A histidine in a loop of Rv0028, an uncharacterized protein of Mycobacterium tuberculosis, marked the site approached by a 125-residue nanobody. Every structure and outcome here was predicted by computation, not measured.

Target: TDANPAFDTVHPSGHILVRSCRGGYMHSVSLSEAAMETDAETLAEAILLTADVSCLKALLEVRNEIVAAGHTPSAQVPTTDDLNVAIEKLLAHQLRRRNR

Starting nanobody: EVQLVESGGRLVRTGGSLRLSCAASGYDVDTYATGWFRQAPGKEREVVAAITGLGGKTWYADSVKGRFTISRDNAKNTVYLQMNSLKPEDTAVYYCARQGFGSDGYPKESDYDYWGQGTQVTVSS

Folding the sequences together gives this model.
Amino acid sequence: TDANPAFDTVHPSGHILVRSCRGGYMHSVSLSEAAMETDAETLAEAILLTADVSCLKALLEVRNEIVAAGHTPSAQVPTTDDLNVAIEKLLAHQLRRRNR
Amino acid sequence: EVQLVESGGRLVRTGGSLRLSCAASGYDVDTYATGWFRQAPGKEREVVAAITGLGGKTWYADSVKGRFTISRDNAKNTVYLQMNSLKPEDTAVYYCARQGFGSDGYPKESDYDYWGQGTQVTVSS
């Protein structure tokens, strides 16, 4: 068993990587040189959307462990549908963004 | 550790079909882009097809467009290359590879950091 599993998401641009730890807290954010040349507001929004997906991946692993242990996850524990919505938001935002 | 293992390469006749598999471990195929490359004897390795991690967007070299399809099964963490209407010039060793972080969406060999061992595809007359 991996004692420190990582839950990674790479932004569609390829320039932002967010890693979360088990339990859904952020471990790190990595930015390529090209990401550092993006205006701060756009970059912050991209990081938050990417982090949402990373965090949800980690929380789904917790959900899977609860179910595997024979218990029913509470309503506060995210589902696969929650992850899919976050992914769609990340992809849709990139497709609709205007540079003006 | 990141590992990629290709399988499915064999001898087929011209006009035939073949599906290659790339079983990935150490990364998720829906997080990092995966590409298929090929190298014919005496030639440089060339990109054939690629699929992005998030969103699953695909790219194809002009020489295979309409004949080859890249796809994946996230549950099995496996990427496929379906090859139809095969021609002798498709004869090559086929490799799968993972694109490294910090690369744009264009599939460029230098941006790939982990490679499989290759699987031989031979298309006879």
């Amino acid at each position: 068993t991996d004692a420190n599993p990582a839950f990674d998401t790479v932004h569609p641009s390829g320039h932002i990587l967010v890693r979360s730890c088990r339990g859904g807290y952020m471990h790190s954010v990595s930015l390529s040189e090209a990401a550092m040349e993006t205006d701060a507001e756009t970059l912050a929004e991209a990081i938050l959307l990417t982090a949402d997906v990373s965090c949800l991946k980690a929380l789904l692993e917790v959900r899977n462990e609860i179910v595997a242990a024979g218990h029913t996850p509470s309503a506060q524990v995210p589902t696969t549908d929650d992850l899919n919505v976050a992914i769609e938001k990340l992809l849709a935002h990139q497709l609709r963004r205007r540079n003006r | 550790e990141v590992q990629l293992v290709e399988s499915g390469g064999r001898l087929v006749r011209t006009g035939g079909s073949l599906r290659l598999s790339c079983a990935a471990s150490g990364y998720d195929v829906d997080t990092y882009a995966t590409g298929w490359f090929r190298q014919a004897p005496g030639k440089e390795r060339e990109v054939v097809a690629a699929i992005t991690g998030l969103g699953g967007k695909t790219w194809y070299a002009d020489s295979v467009k309409g004949r080859f399809t890249i796809s994946r099964d996230n549950a099995k963490n496996t990427v496929y290359l379906q090859m139809n209407s095969l021609k002798p010039e498709d004869t090559a060793v086929y490799y799968c590879a993972r694109q490294g972080f910090g690369s744009d969406g264009y599939p460029k060999e230098s941006d790939y950091d982990y490679w499989g061992q290759g699987t031989q595809v031979t298309v006879s007359s």

Numbering runs sequentially along each chain, not by an antibody scheme. The nanobody's CDR3 loop met target His15 and the neighbouring strands, CDR1 lay against target Asp8 and Val10, and CDR2 reached a helix. Each mutant was made from, and compared with, the best design so far, called the reference.

The first mutant changed leucine 54 to methionine and glycine 102 to histidine. The leucine, in CDR2, had rested against target Pro12, Ile87, Leu90 and Leu91; the glycine, in CDR3, shared a backbone hydrogen bond with target Gly14. The predicted interface was far worse. No reliable pose emerged, and neither change could be blamed alone.

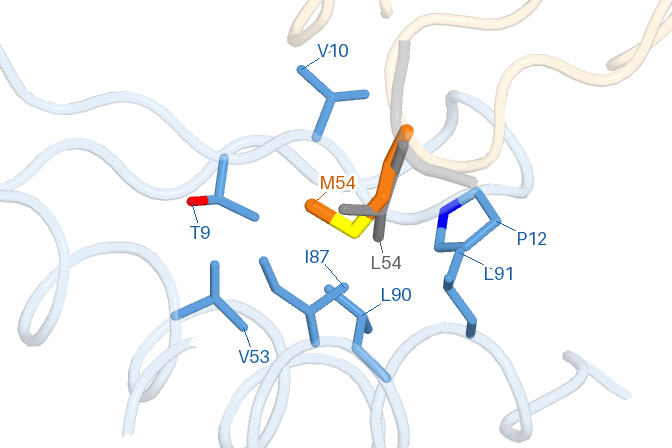
Leucine 54 to methionine (old side chain gray, new orange), with target Pro12, Ile87, Leu90 and Leu91 in blue. The close-ups each come from a single predicted structure, whose polar contacts are dashed; the text goes by what most predictions agree on, which may be fewer bonds.

In CDR1, threonine 31, which touched target Asp8 and hydrogen-bonded to target Lys57, was changed to valine. Modelled binding was enhanced, and this became the reference. Valine lost the hydrogen bond but met both Asp8 and Val10 of the target. Replacing a hydroxyl with a methyl group probably suited the nonpolar Val10 while preserving the branched shape.

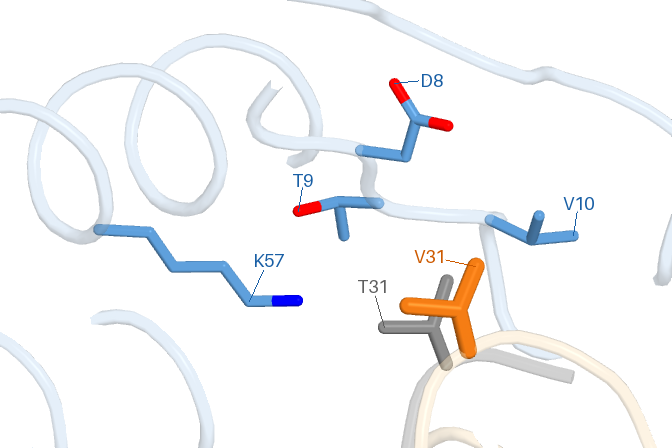
Threonine 31 to valine, with target Asp8, Val10 and Lys57.

Two CDR3 changes followed: aspartate 104 to threonine and serine 110 to glutamate. The aspartate had grazed target Ser13 and His15; the serine had no lasting contact. The pair appeared to impair predicted binding. Thr104 settled against target His15 while Glu110 stayed clear, so closer contact had not meant a better design.

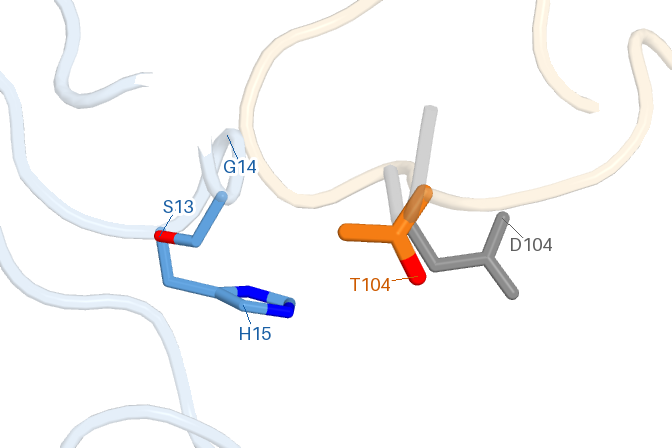
Aspartate 104 to threonine, with target Ser13, Gly14 and His15.

When aspartate 104 to threonine was tried alone, at the edge of the same target loop, computed affinity fell. Threonine again leaned on target His15. The contacts did not explain the loss, but Glu110 was evidently not needed to produce one.

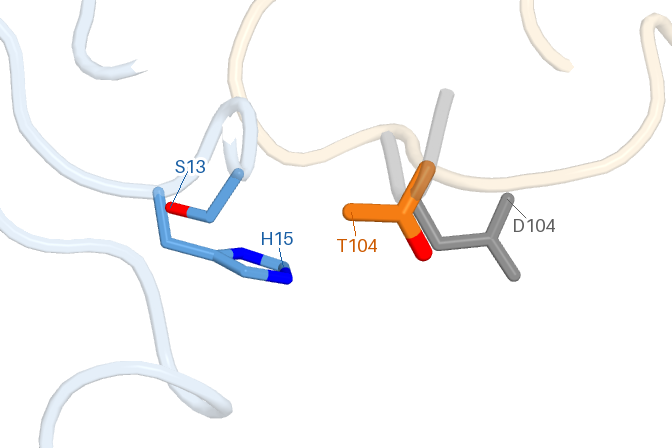
Aspartate 104 to threonine, with target Ser13 and His15.

Aspartate 104 to threonine was then paired with aspartate 113 to lysine, at a CDR3 position without steady target contact. Expected affinity improved slightly, and both changes entered the reference. Thr104 only brushed target Ser13 and His15, and Lys113 found no partner. Since threonine alone had been unfavorable, the charge reversal probably supplied the benefit indirectly.

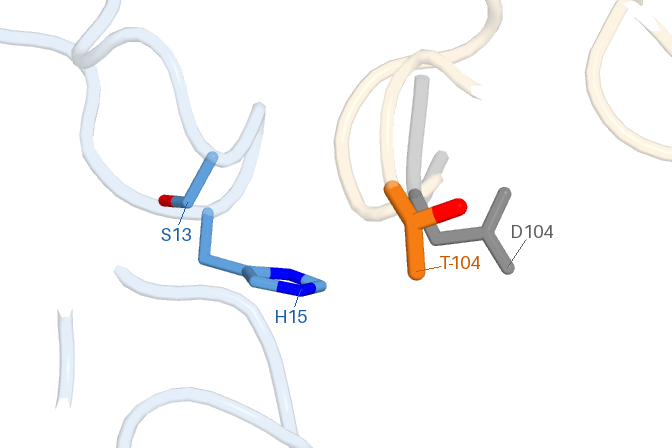
Aspartate 104 to threonine, beside target Ser13 and His15.

Next came glycine 102 to threonine, where the backbone hydrogen-bonded to target Gly14 and His15. The modelled interface was far poorer than the reference's, and the nanobody could not be placed with confidence. Glycine permits close approach and unusual backbone angles, either of which these bonds may have required.

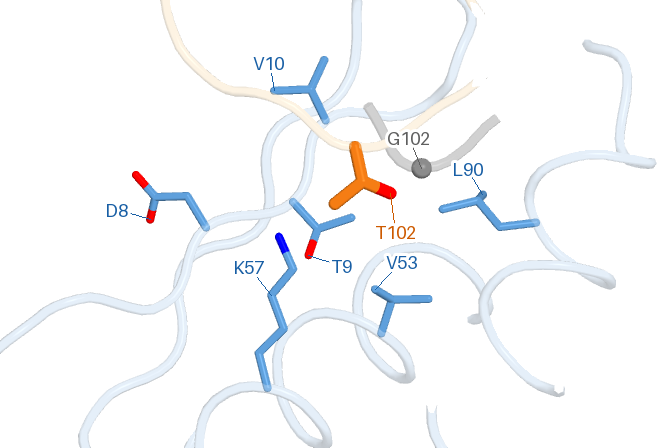
Glycine 102 to threonine, with the reference overlaid on the new pose, near target Asp8, Val10 and Lys57.

Another mutant changed tyrosine 32 to phenylalanine and leucine 54 to serine. The tyrosine had lain against target Val10, the leucine against target Pro12 and the helix. Predicted binding was greatly impaired. Phe32 kept its contact, but Ser54 merely skimmed the helix and binder Val31 lost target Val10. New contacts, from binder Lys57 to target Leu91 and binder Thr104 to target Ser13, did not compensate. Lost hydrophobic packing at 54 was the likelier cause, though it was not isolated.

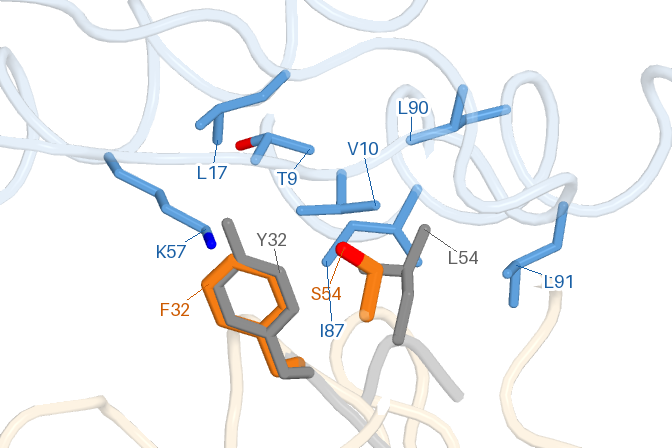
Leucine 54 to serine and tyrosine 32 to phenylalanine, with target Val10, Ile87, Leu90 and Leu91.

Valine 31, in contact with target Asp8 and Val10, was changed to tryptophan. This appeared to weaken computed binding severely, leaving no dependable pose. A site that accepted threonine and valine probably lacked room for an indole ring.

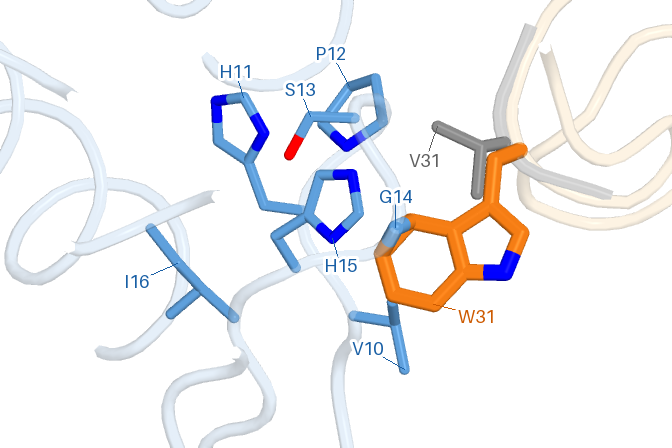
Valine 31 to tryptophan, with the reference overlaid on the new pose, near target Val10, Pro12 and His15.

Changing valine 31 to threonine and threonine 104 to aspartate restored two starting residues, one beside target Asp8 and Val10, the other near target Ser13 and His15. Predicted affinity roughly held, and the reference stayed. Thr31 kept both contacts and hydrogen-bonded to the Asp8 backbone, while Asp104 touched the loop lightly. Losing valine and regaining aspartate may have offset each other.

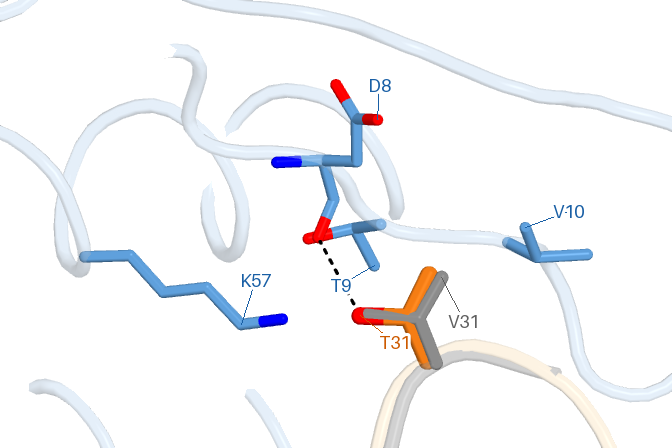
Valine 31 to threonine, with target Asp8, Val10 and Lys57.

Glycine 55 to leucine was combined with serine 103 to valine. The glycine, in CDR2, had grazed target Leu91, and the serine, in CDR3, target Ser13 through His15. Expected affinity declined sharply, and the pose became uncertain. Either larger side chain could have disturbed its loop.

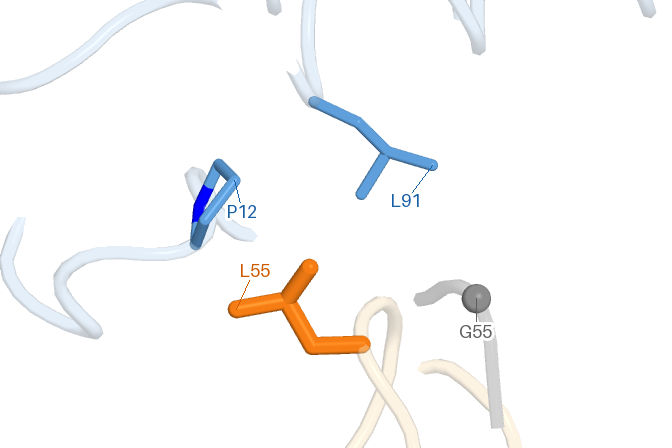
Glycine 55 to leucine, with target Pro12 and Leu91.

Serine 103 to valine, beside the same target loop, was next joined by proline 107 to threonine, at a CDR3 position lacking stable contact. The predicted interface was better, and both changes were carried forward. Neither residue gained contacts, but binder Thr104 now pressed against target Ser13 and hydrogen-bonded to its backbone and to target His15. Together the changes may have repositioned CDR3. Valine's acceptance here also cast suspicion on Leu55 in the preceding mutant.

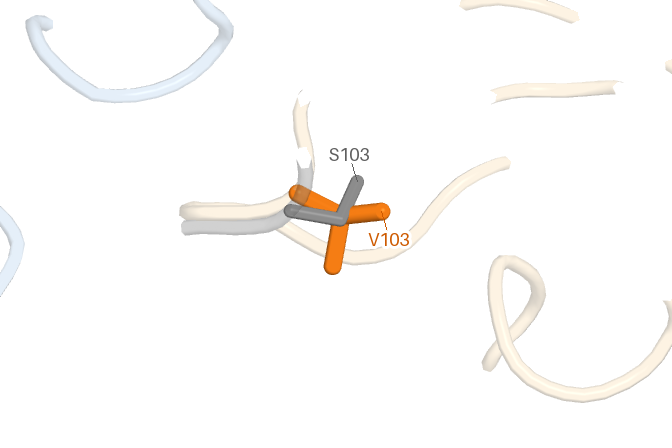
Serine 103 to valine, with no target residue near enough to be drawn.

The binder was then changed by phenylalanine 101 to aspartate and valine 103 to asparagine. The CDR3 ring had contacted target His15, Ile16, Leu17, Ser30, Leu31 and Ser32; the valine only brushed the target loop. A large loss of modelled binding followed, with no convincing pose. Burying a charge in place of an aromatic ring was probably costly, although Asn103 may have contributed.

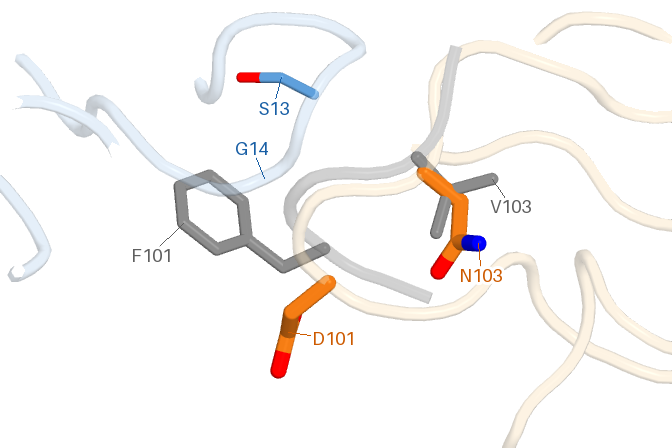
Phenylalanine 101 to aspartate and valine 103 to asparagine, with the reference overlaid on the new pose, near target Ser13 and Gly14.

Glycine 55 to leucine, beside target Leu91, was tried with threonine 104 to serine, where the threonine bonded to target Ser13 and His15. The pair appeared to harm predicted binding greatly. Leu55 met target Leu91, but binder Leu54 lost target Pro12, Ile87 and Leu90, and Ser104 kept neither hydrogen bond. The added leucine may have displaced its neighbour, though both patches suffered.

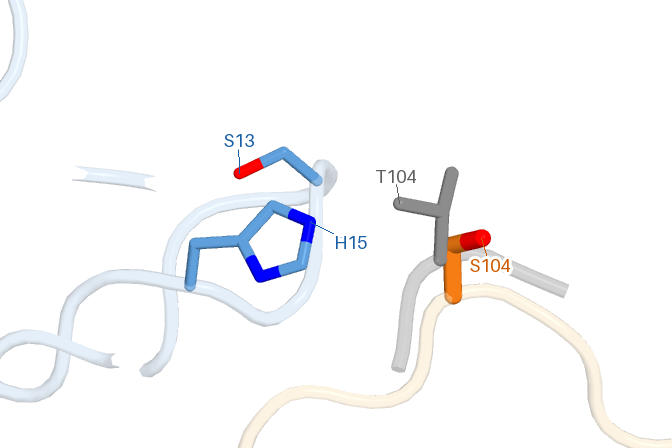
Threonine 104 to serine, with target Ser13 and His15.

Tyrosine 32 to leucine and phenylalanine 101 to leucine replaced the rings resting on target Val10 and around target Leu17, respectively. Computed affinity fell steeply, and no placement was trustworthy. Since leucine is also hydrophobic, ring size or flatness probably mattered at one position or both.

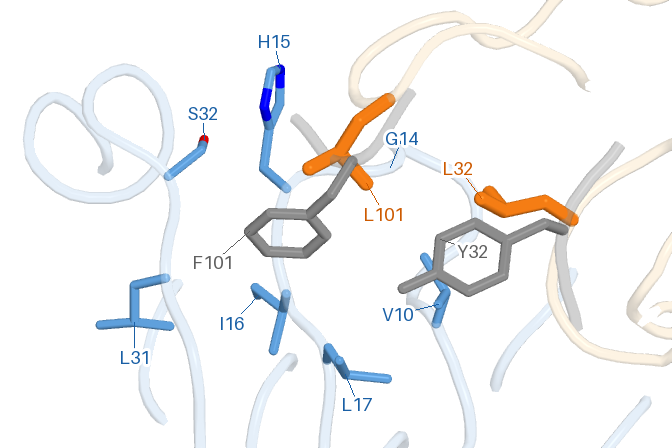
Phenylalanine 101 to leucine and tyrosine 32 to leucine, with target Val10, His15, Leu17 and Leu31.

Leucine 54 to valine and phenylalanine 101 to glutamine altered the residues covering the target's helix and strands. Expected affinity declined heavily, with no well-defined pose. Valine may have been too short, glutamine too polar, or both.

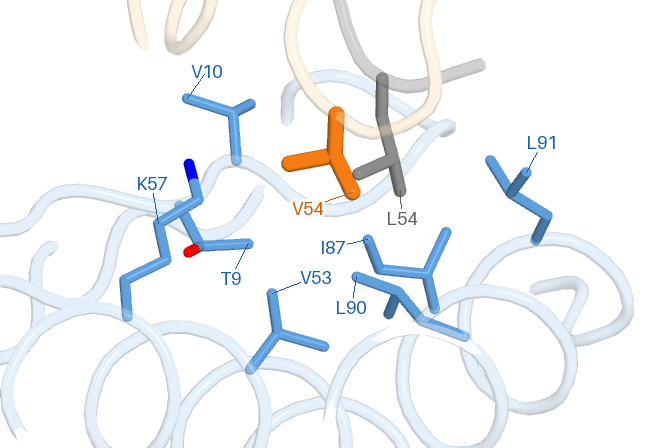
Leucine 54 to valine, with target Ile87, Leu90 and Leu91.

Phenylalanine 101 to asparagine and glycine 102 to serine changed neighbours that both engaged target His15. The modelled interface was far worse than the reference's, and its geometry was unresolved. The pair plausibly removed aromatic packing while straining the adjacent backbone bonds.

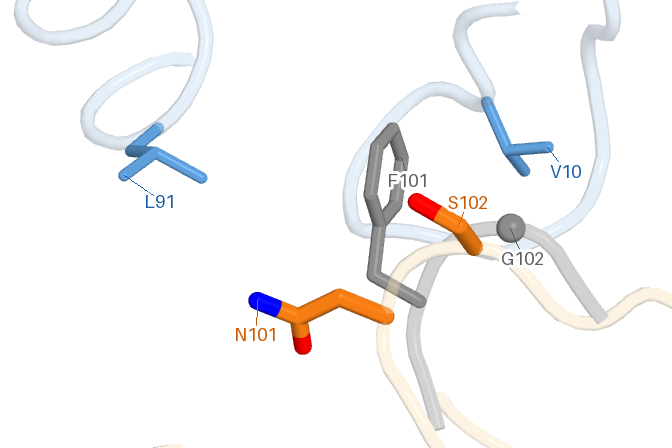
Phenylalanine 101 to asparagine and glycine 102 to serine, with the reference overlaid on the new pose, near target Val10 and Leu91.

Tyrosine 32 to phenylalanine and leucine 54 to serine were repeated in the current reference, where the old residues still covered target Val10 and the helix patch. Predicted binding was greatly impaired, this time without a credible pose. The altered CDR3 apparently could not make up for them.

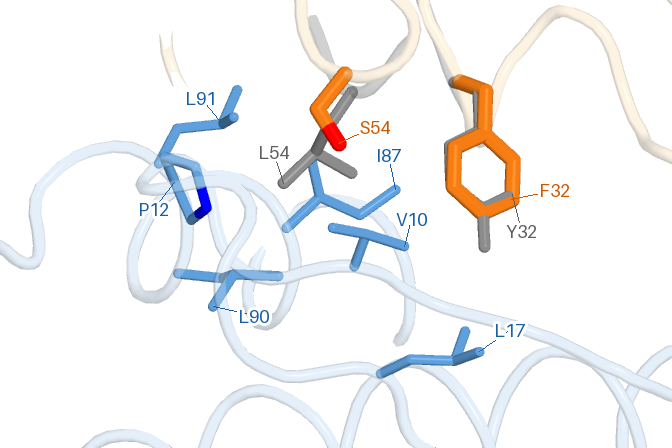
Leucine 54 to serine and tyrosine 32 to phenylalanine, with target Val10, Pro12, Ile87 and Leu91.

Tyrosine 32 to valine was paired with glycine 102 to serine, replacing the ring on target Val10 and the residue bonded to target Gly14 and His15. These changes appeared to reduce computed binding drastically, and the nanobody's position was left in doubt. Shorter reach at 32 or crowding at 102 could have been responsible.

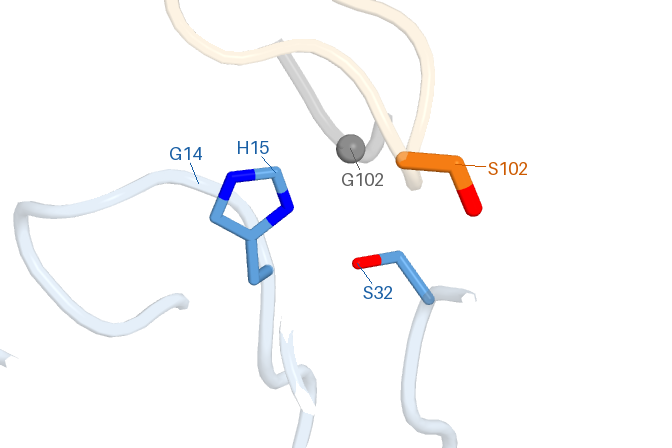
Glycine 102 to serine, with target Gly14, His15 and Ser32.

The best design carried threonine 31 to valine, serine 103 to valine, aspartate 104 to threonine, proline 107 to threonine and aspartate 113 to lysine. Its predicted binding was far better than the starting nanobody's, and its interface was modelled with moderate confidence.

Final nanobody: EVQLVESGGRLVRTGGSLRLSCAASGYDVDVYATGWFRQAPGKEREVVAAITGLGGKTWYADSVKGRFTISRDNAKNTVYLQMNSLKPEDTAVYYCARQGFGVTGYTKESDYKYWGQGTQVTVSS

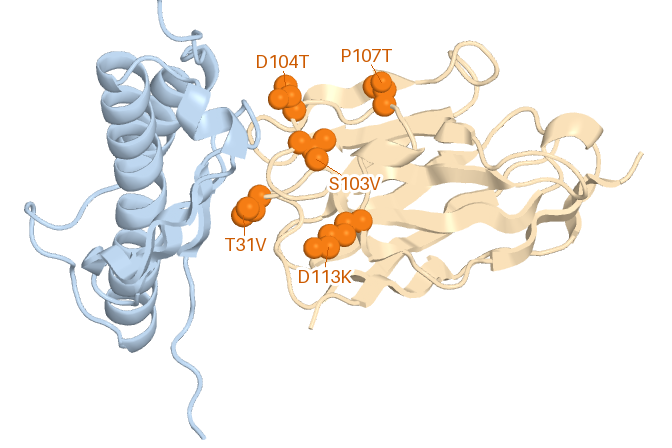
The final complex, with the target pale blue, the binder pale orange and the changed side chains as orange spheres.

The predictions favored a binder with hydrophobic side chains fitted to three patches: phenylalanine at 101 on the strands around target Leu17, leucine at 54 between target Pro12 and the helix, and a compact valine at 31 with tyrosine at 32 on target Val10. They also favored hydrogen bonds to the target's Ser13 to His15 loop, from glycine at 102 and threonine at 104, although that threonine was favored only alongside other CDR3 changes. The clearest things to avoid were great bulk at 31 and a side chain at 102. On the evidence of paired changes only, the predictions also discouraged leucine at 55, loss of the ring at 32, and smaller or polar residues at 54 and 101.